# Designing a minibinder against an acyl-CoA thioesterase from Nocardioides

The target is an acyl-CoA thioesterase from Nocardioides, possibly a single domain of it. Enzymes of this family split acyl-CoA into a free acid and coenzyme A. All structures here are modelled, and every outcome is a computed prediction, not a laboratory measurement.

The target sequence: MTDQDTSAPFECEIAARVRDVNLEGHADNVELVRVLDEARFRFLRFAPLVSADGVPFTGVMAAAPGHVTELVAAHHVEYRAEVPLDPNRPYLVSLRVSRVGGSSLDVGLELRLAPDADPCVLAETTVVLLDTTTGRPWAMDDDLRAVLSAYAGTPVPLRGR

The starting minibinder, 94 residues long: DIEYMLQLLKSMSKAFEIILERYKRAEDGVDEETFKKITKVFQKNYKYFEEFLEEYGDDLSDKEKKEFKDGLERLKKYYNQIKAQYYKLQAKKQ

Predicted structure:
């Protein structure tokens, strides 16, 4: 009896990328989007999962057929605070699955500079699973839906409210 | 890439922790074929990470090397605990 199965976010640390000519001392929006994209890539490739029959594996895309790929369909980002650029301080990113559709999922991301800090960046990203042999969306099976529930969470509170 | 390897090790350890917590809460015996698969996954991944550390360990900082070794110990600890729980549960079935 497993009445204490709980969801938790996927978390990772991503190194800052410092450009030679950054005169303002803050990470620009291109750098911050790169960080969010990297976190999503790591989720799709490395997230800890357990199969329906109880065997451990890693990476959401490992649970899909080899001819299925991911495509970002939408990206909603809110920049809550300026981010000082520091090559010695990794960004802390958490990711949760806020919606599972027929062939898509929404992931909510939060970027922090320290574990207990308020997020500096909030994002919600829609990912579509595509069957590359047909060019059409791939309908998620129940097994993949079940494993994604380990990362279920609420939508990020976009709109600054 | 050391960041990816550390993330992968952390992720595999977390997956094993999830299984350990399930085994701790199990009331009936657990499937033998599933436990055999878990063992194979552990053996394959533990060997993979050991070989990475042996081949690339000199390229790692002291902090990175310690973090990697701590991760390996954690993975092995979770697997050994899963194994102990499996046999405890199987003994109760008899």
């Amino acid at each position: 009896m497993t009445d204490q199965d709980t969801s938790a976010p996927f978390e990772c640390e991503i190194a800052a990328r410092v450009r030679d000519v950054n005169l303002e001392g803050h990470a620009d929006n291109v750098e911050l989007v790169r960080v969010l994209d990297e976190a999503r890539f790591r989720f799709l490739r490395f997230a800890p999962l357990v199969s329906a029959d109880g065997v451990p594996f890693t990476g959401v895309m490992a649970a899909a057929p080899g001819h299925v790929t991911e495509l970002v369909a939408a990206h909603h980002v809110e920049y809550r605070a300026e981010v000082p650029l520091d090559p010695n301080r990794p960004y802390l990113v958490s990711l949760r699955v806020s919606r599972v559709g027929g062939s898509s999922l929404d992931v909510g991301l939060e970027l922090r500079l320290a574990p207990d800090a308020d997020p500096c960046v909030l994002a919600e990203t829609t990912v579509v699973l595509l069957d590359t042999t047909t060019g059409r969306p791939w309908a998620m099976d129940d097994d993949l839906r079940a494993v994604l529930s380990a990362y279920a969470g609420t939508p990020v509170p976009l709109r600054g409210r | 890439d050391i960041e990816y390897m550390l993330q992968l090790l952390k992720s595999m350890s977390k997956a094993f922790e999830i299984i350990l917590e399930r085994y701790k809460r199990a009331e009936d015996g657990v499937d033998e074929e599933t436990f055999k698969k878990i063992t194979k996954v552990f053996q394959k991944n533990y060997k993979y990470f050991e070989e990475f550390l042996e081949e690339y360990g000199d390229d790692l900082s002291d902090k990175e090397k310690k973090e990697f070794k701590d991760g390996l110990e954690r993975l092995k600890k979770y697997y050994n605990q899963i194994k102990a729980q499996y046999y405890k549960l199987q003994a109760k079935k008899q």

The site on the target is mostly nonpolar. A helix supplies F41, R42 and F46, strands supply P48 to S51 and G54 to T58, and a loop supplies D53. Two charges stand out, positive R42 and negative D53. The binder meets this surface with its first two helices. On helix 1, E3 forms a salt bridge with R42, and a nonpolar row including A15, F16, I18 and I19 covers P48, V50 and P56. On helix 2, K37 pairs with D53. Each design below changes the template, meaning the best design so far.

1. What if both ends of the charge pattern change, with E to D at position 3, K to Y at position 14 and K to S at position 37? Predicted affinity falls sharply, and the template stays as it was. In the template, E3 pairs with target R42, K14 rests on P48, and K37 pairs with D53 while touching V55. The model no longer places the variant with confidence, so its new contacts are unknown. One likely factor is that serine has no positive charge to offer D53, though the three replacements can't be separated.

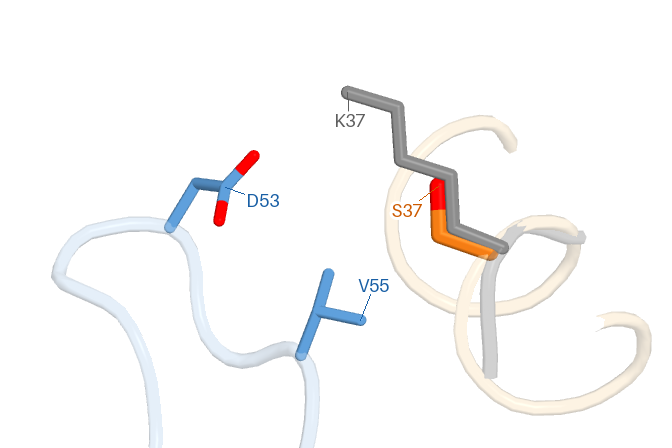
K37S laid onto the earlier design's pose, near target residues D53 and V55, with the old side chain gray, the new one orange and the target blue. The close-ups each come from a single predicted structure, whose polar contacts are dashed; a bond that most other predictions lack is treated as absent in the text.

2. Can helix 1 take S to N at position 11 together with R to Y at position 22? The pair is predicted to be severely damaging, so neither replacement is kept. S11 hydrogen-bonds to the backbone of target F46 and sits against P48, while R22 lies along V50. No reliable placement emerges for the new pair. Asparagine is larger than serine, and that may be too much for this close contact, but the loss could equally come from position 22.

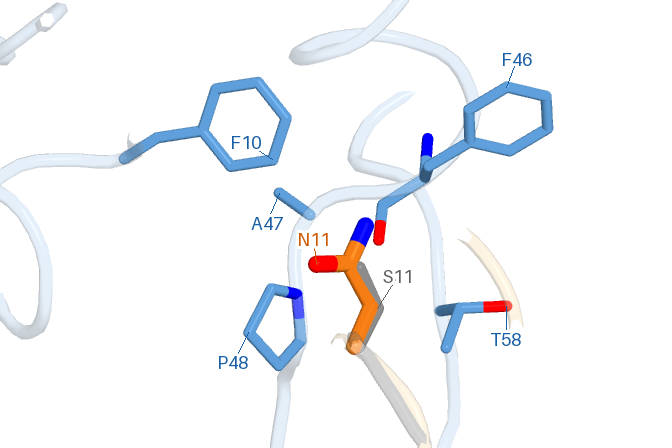
S11N laid onto the earlier design's pose, near target residues F10, F46, A47, P48 and T58.

3. Does reversing a charge work if an aromatic ring is added elsewhere, with E to K at position 3 and I to Y at position 38? Predicted affinity drops steeply, and the template is unchanged. E3 holds target R42 through opposite charges, and I38 on helix 2 only grazes G54, V55 and P56. The variant's pose is too uncertain to read. Lysine would set a positive charge near the positive R42, which probably hurts, but the effect of Y38 is not isolated.

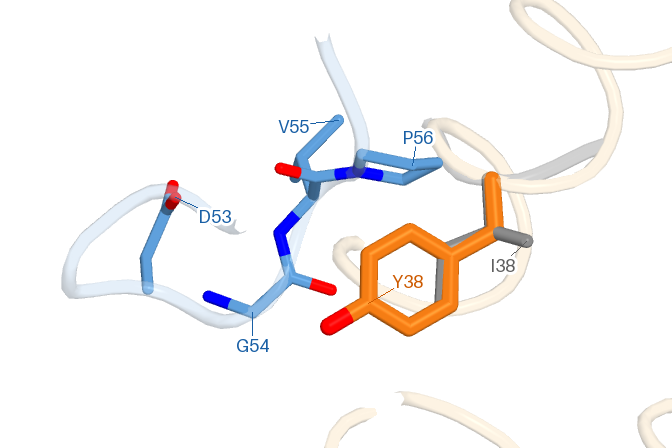
I38Y laid onto the earlier design's pose, near target residues D53, G54, V55 and P56.

4. What happens with F to D at position 16, R to G at position 22 and, again, I to Y at position 38? This design is predicted to be far worse than the template, which carries on. F16 covers target P56, R22 covers V50, and I38 has only light contact. Again the modelled complex is not trustworthy enough to show what replaces them. Aspartate puts a charge where a nonpolar ring had met a proline, a plausible cause among three.

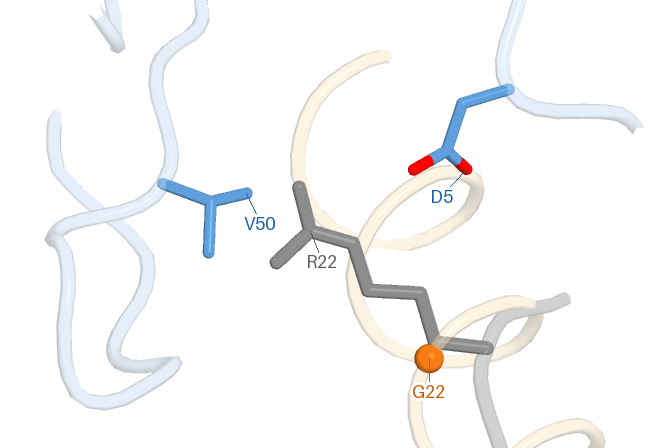
R22G laid onto the earlier design's pose, near target residues D5 and V50.

5. Would more nonpolar surface help, through E to L at position 3 and A to I at position 15, alongside R to Q at position 25? Predicted affinity decreases greatly, and all three are dropped. A15 fits against target P48 and P56, E3 pairs with R42, and R25 makes only slight contact with M1. The model finds no dependable arrangement for the variant. Leucine cannot form the salt bridge to R42, and isoleucine is bulkier than alanine, so either could contribute.

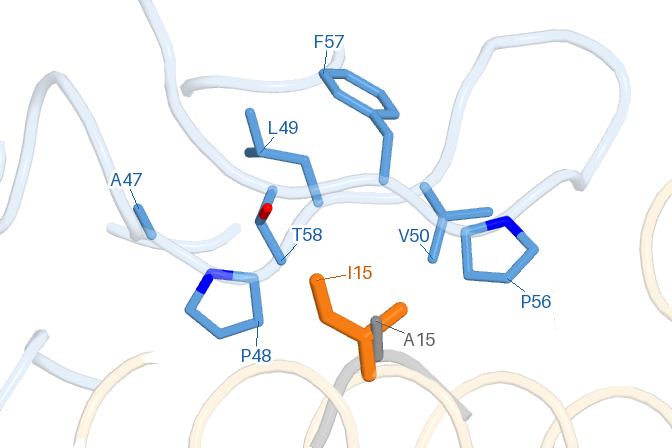
A15I laid onto the earlier design's pose, near target residues A47, P48, L49, V50, P56, F57 and T58.

6. Can the nonpolar row accept an acid, with I to D at position 18, while E becomes D at position 27? The design is predicted to be strongly damaging, and the template remains in place. I18 packs against target V50, whereas E27, in a loop, has no lasting contact with the target. The new interface cannot be modelled with confidence. A charged side chain facing valine is the likelier problem, since the other replacement keeps its charge and lies away from the interface.

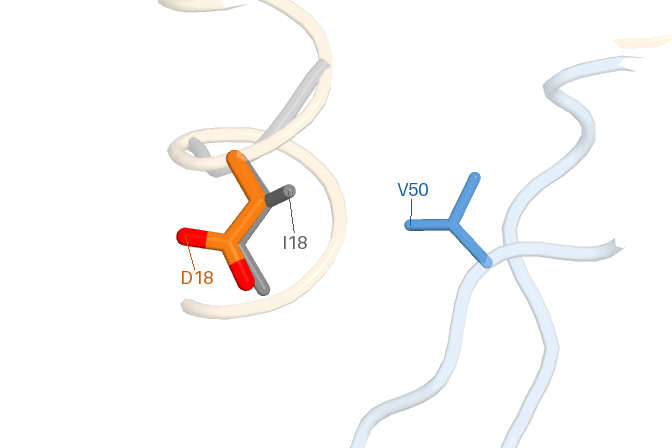
I18D laid onto the earlier design's pose, near target residue V50.

7. What does A to M at position 15 do on its own? Predicted affinity falls by a large margin, and alanine stays. This single replacement makes the effect clear: A15 lies against target P48 and P56, and methionine there leaves the model without a settled pose. Methionine is also nonpolar, so size is the probable obstacle.

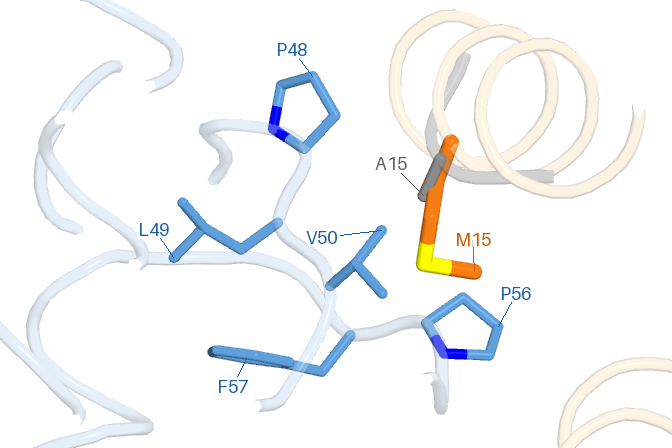
A15M laid onto the earlier design's pose, near target residues P48, L49, V50, P56 and F57.

8. Can two large aromatics sit one helical turn or so apart, with L to W at position 8 and S to Y at position 11? Together they are predicted to be highly unfavorable, and the template does not change. L8 packs on target T58, while S11 bonds to the backbone of F46 and touches P48. The variant's placement is unresolved. The added bulk is a reasonable suspect, but which ring does the harm is unknown.

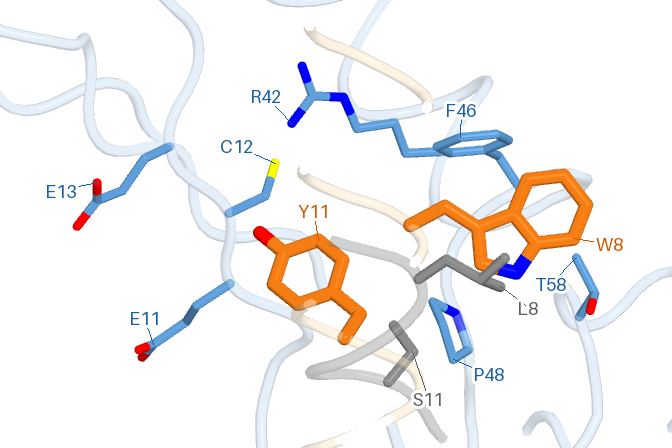
S11Y and L8W, near target residues E11, C12, E13, R42, F46, P48 and T58.

9. Is a neutral polar side chain acceptable at position 16, with F to Q there and R to V at position 22? Predicted affinity declines heavily, so both are discarded. The template's F16 sits on target P56 and its R22 on V50, and the variant has no confident counterpart for either contact. Glutamine is less suited than phenylalanine to a nonpolar partner, which may explain part of the loss; valine's share remains open.

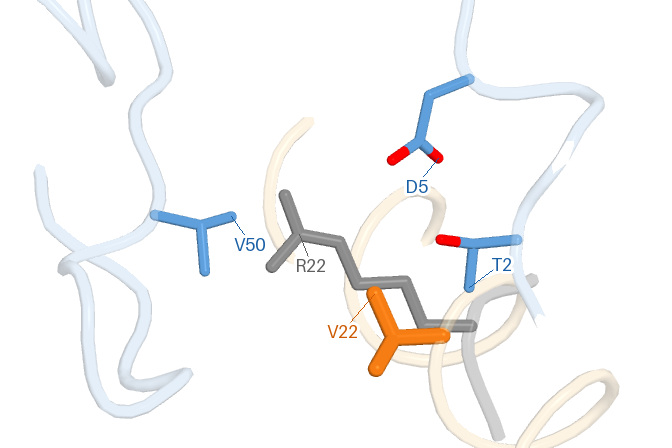
R22V laid onto the earlier design's pose, near target residues T2, D5 and V50.

10. What if two nonpolar replacements are made on helix 1, Y to L at position 4 and I to V at position 19? Predicted affinity rises, and this design becomes the template. Y4 had a hydrogen bond to target E38 and packed on F41 and F46; L4 gives up the bond and packs on R42 and F46. V19 keeps the contacts with V50 and P56. Nonpolar leucine suits F46 and may offset the lost bond, but credit can't be divided between the two.

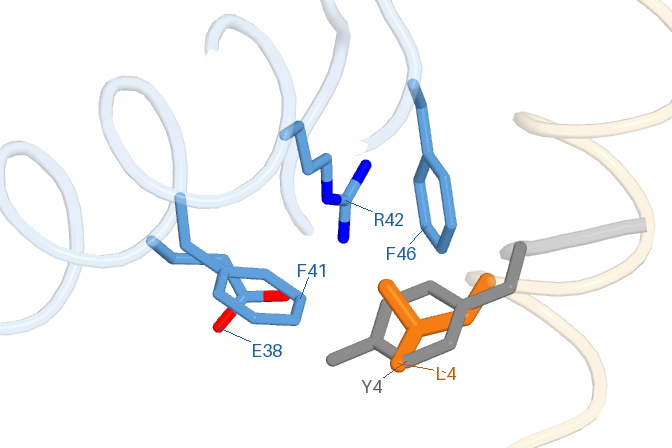
Y4L, near target residues E38, F41, R42 and F46.

11. With that template, does L to Y at position 8 alone help? It is predicted to be advantageous, and Y8 is carried forward. Both the old leucine and the new tyrosine pack on target F46 and T58, while L4 nearby gains contact with F41. Tyrosine's larger, aromatic side chain probably offers F46 more surface. The earlier tryptophan failure came with S11Y, so it does not settle how much size position 8 allows.

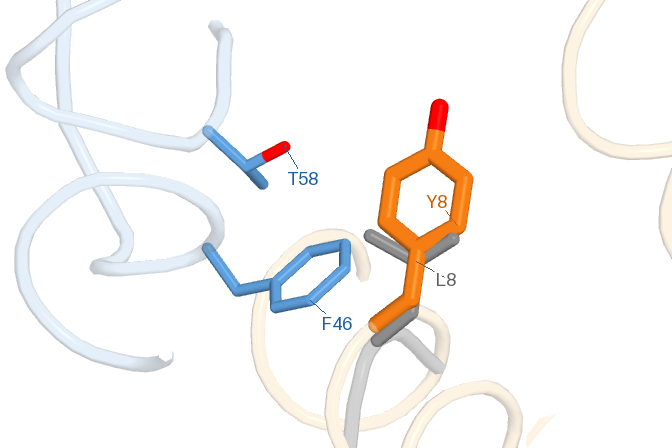
L8Y, near target residues F46 and T58.

12. Does the charge at position 14 matter, if K becomes Q there and K becomes S at position 77? The pair is predicted to be tolerated, with affinity about level, and the template is kept. Q14 still packs on target P48, and position 77 on helix 3 has no steady contact before or after. Around them, Q7 gains a hydrogen bond to R42 and S11 gains contact with F46, while L4 loses R42. P48 carries no charge, so it likely has little need for lysine's.

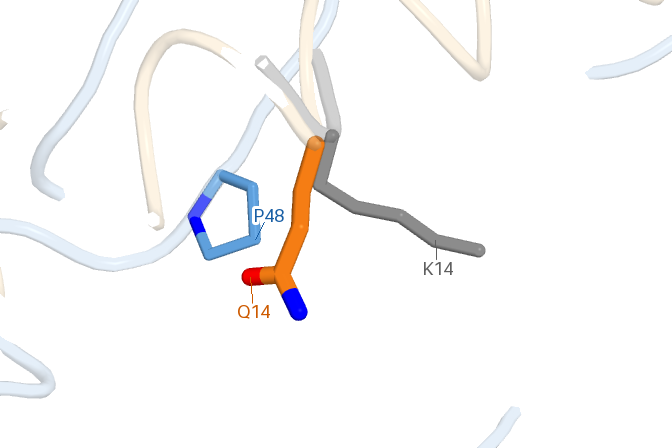
K14Q, near target residue P48.

13. Can position 7 turn nonpolar, through Q to V, with R to Q at position 74? Predicted affinity barely moves, and the template stands. Q7 packs on target R42; V7 keeps that and adds F46, a natural partner for a nonpolar side chain. S11 also reaches F46, but L4 lets go of R42 and F46, and Y8 of T58. These gains and losses may cancel. Position 74 lacks steady target contact throughout.

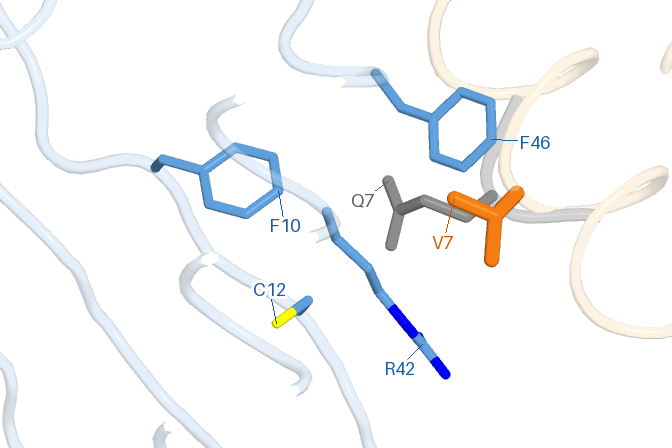
Q7V, near target residues F10, C12, R42 and F46.

14. What if Q to V at position 7 joins K to Q at position 14 and G to P at position 57? Again predicted affinity is essentially unchanged, so the template is not replaced. V7 touches target R42 and F46, and Q14 stays on P48. S11 gains F46 but loses P48, L4 loses R42, and Y8 loses T58. Position 57 has no steady target contact. As before, the new F46 contact may be balanced by losses nearby.

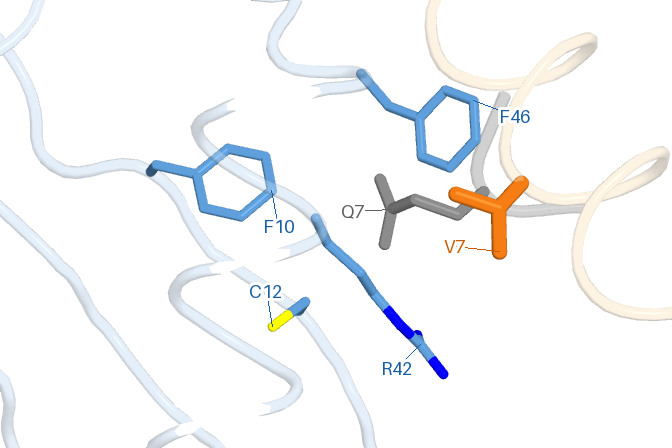
Q7V in this second combination, near target residues F10, C12, R42 and F46.

15. Is leucine enough at position 16, with F to L there and R to A at position 25? Predicted affinity falls, clearly though less drastically than in the early failures, and the template holds. L16 still packs on target P56. R25, which has a salt bridge with D3 in this template, becomes an alanine without steady contact, and L4 loses R42. The missing charge pair is the clearest candidate, but the smaller, non-aromatic L16 could also contribute.

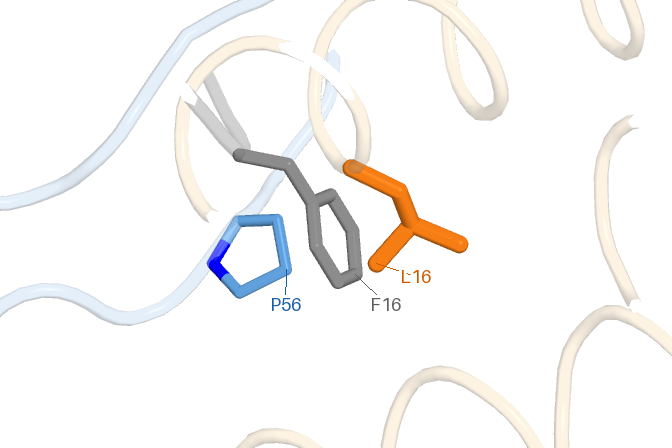
F16L, near target residue P56.

16. What if position 11 shrinks, with S to G there, Q to V at position 7 and K to R at position 83? Predicted affinity increases, and this design takes over as the template. S11 had bonded to the backbone of target F46 and packed on P48 and T58; G11 only brushes all three. V7 gains F46, while L4 loses R42 and F46, and Y8 loses T58. Position 83 has no steady target contact. Glycine's small size may relieve crowding, but the contact changes alone don't explain the gain.

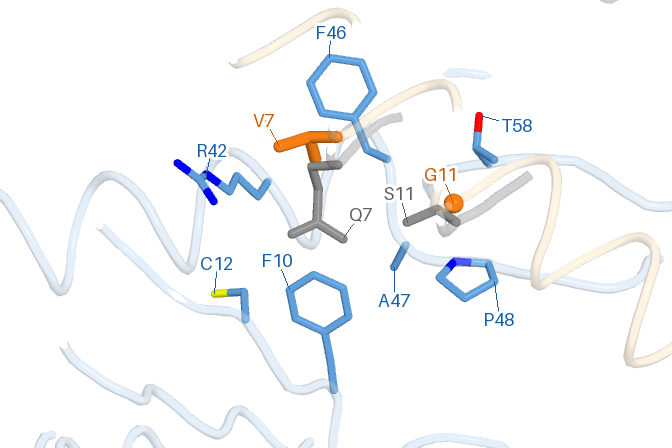
Q7V and S11G, near target residues F10, C12, R42, F46, A47, P48 and T58.

That is the best design overall, predicted to be far better than the start, with a confidently modelled interface: DIELMLVYLKGMSKAFEIVLERYKRAEDGVDEETFKKITKVFQKNYKYFEEFLEEYGDDLSDKEKKEFKDGLERLKKYYNQIRAQYYKLQAKKQ

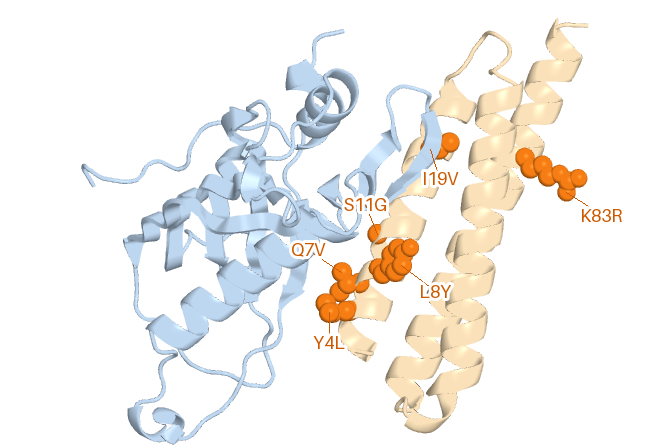
The whole final complex, target pale blue and binder pale orange, with the side chains that differ from the start as orange spheres.

What does this target want from a binder? The predictions favor a mostly nonpolar helix 1 against F41, F46, P48, V50 and P56, with charges kept at the edges. Leucine at 4 and valine at 19 arrived together in an improved design, and tyrosine at 8 helped by itself. Valine at 7 is acceptable and meets F46, but its own benefit is unproven.

Size matters most clearly at position 15, where alanine fits and methionine alone is strongly damaging. Position 11 also seems to favor something small: glycine came with a gain, while asparagine and tyrosine appeared in failed combinations. Position 14 tolerates lysine or glutamine against P48.

At 16, phenylalanine remains the safest choice, since aspartate, glutamine and leucine all came with losses. Position 18 should stay nonpolar opposite V50. The predictions also favor keeping E3 for R42, K37 for D53 and R22 beside V50, because every design that altered them did worse, though always with other changes present. R25 deserves similar caution for its possible pairing with D3. What to avoid, then, is bulk at 15, charge facing V50 or P56, and loss of the charges that answer R42 and D53.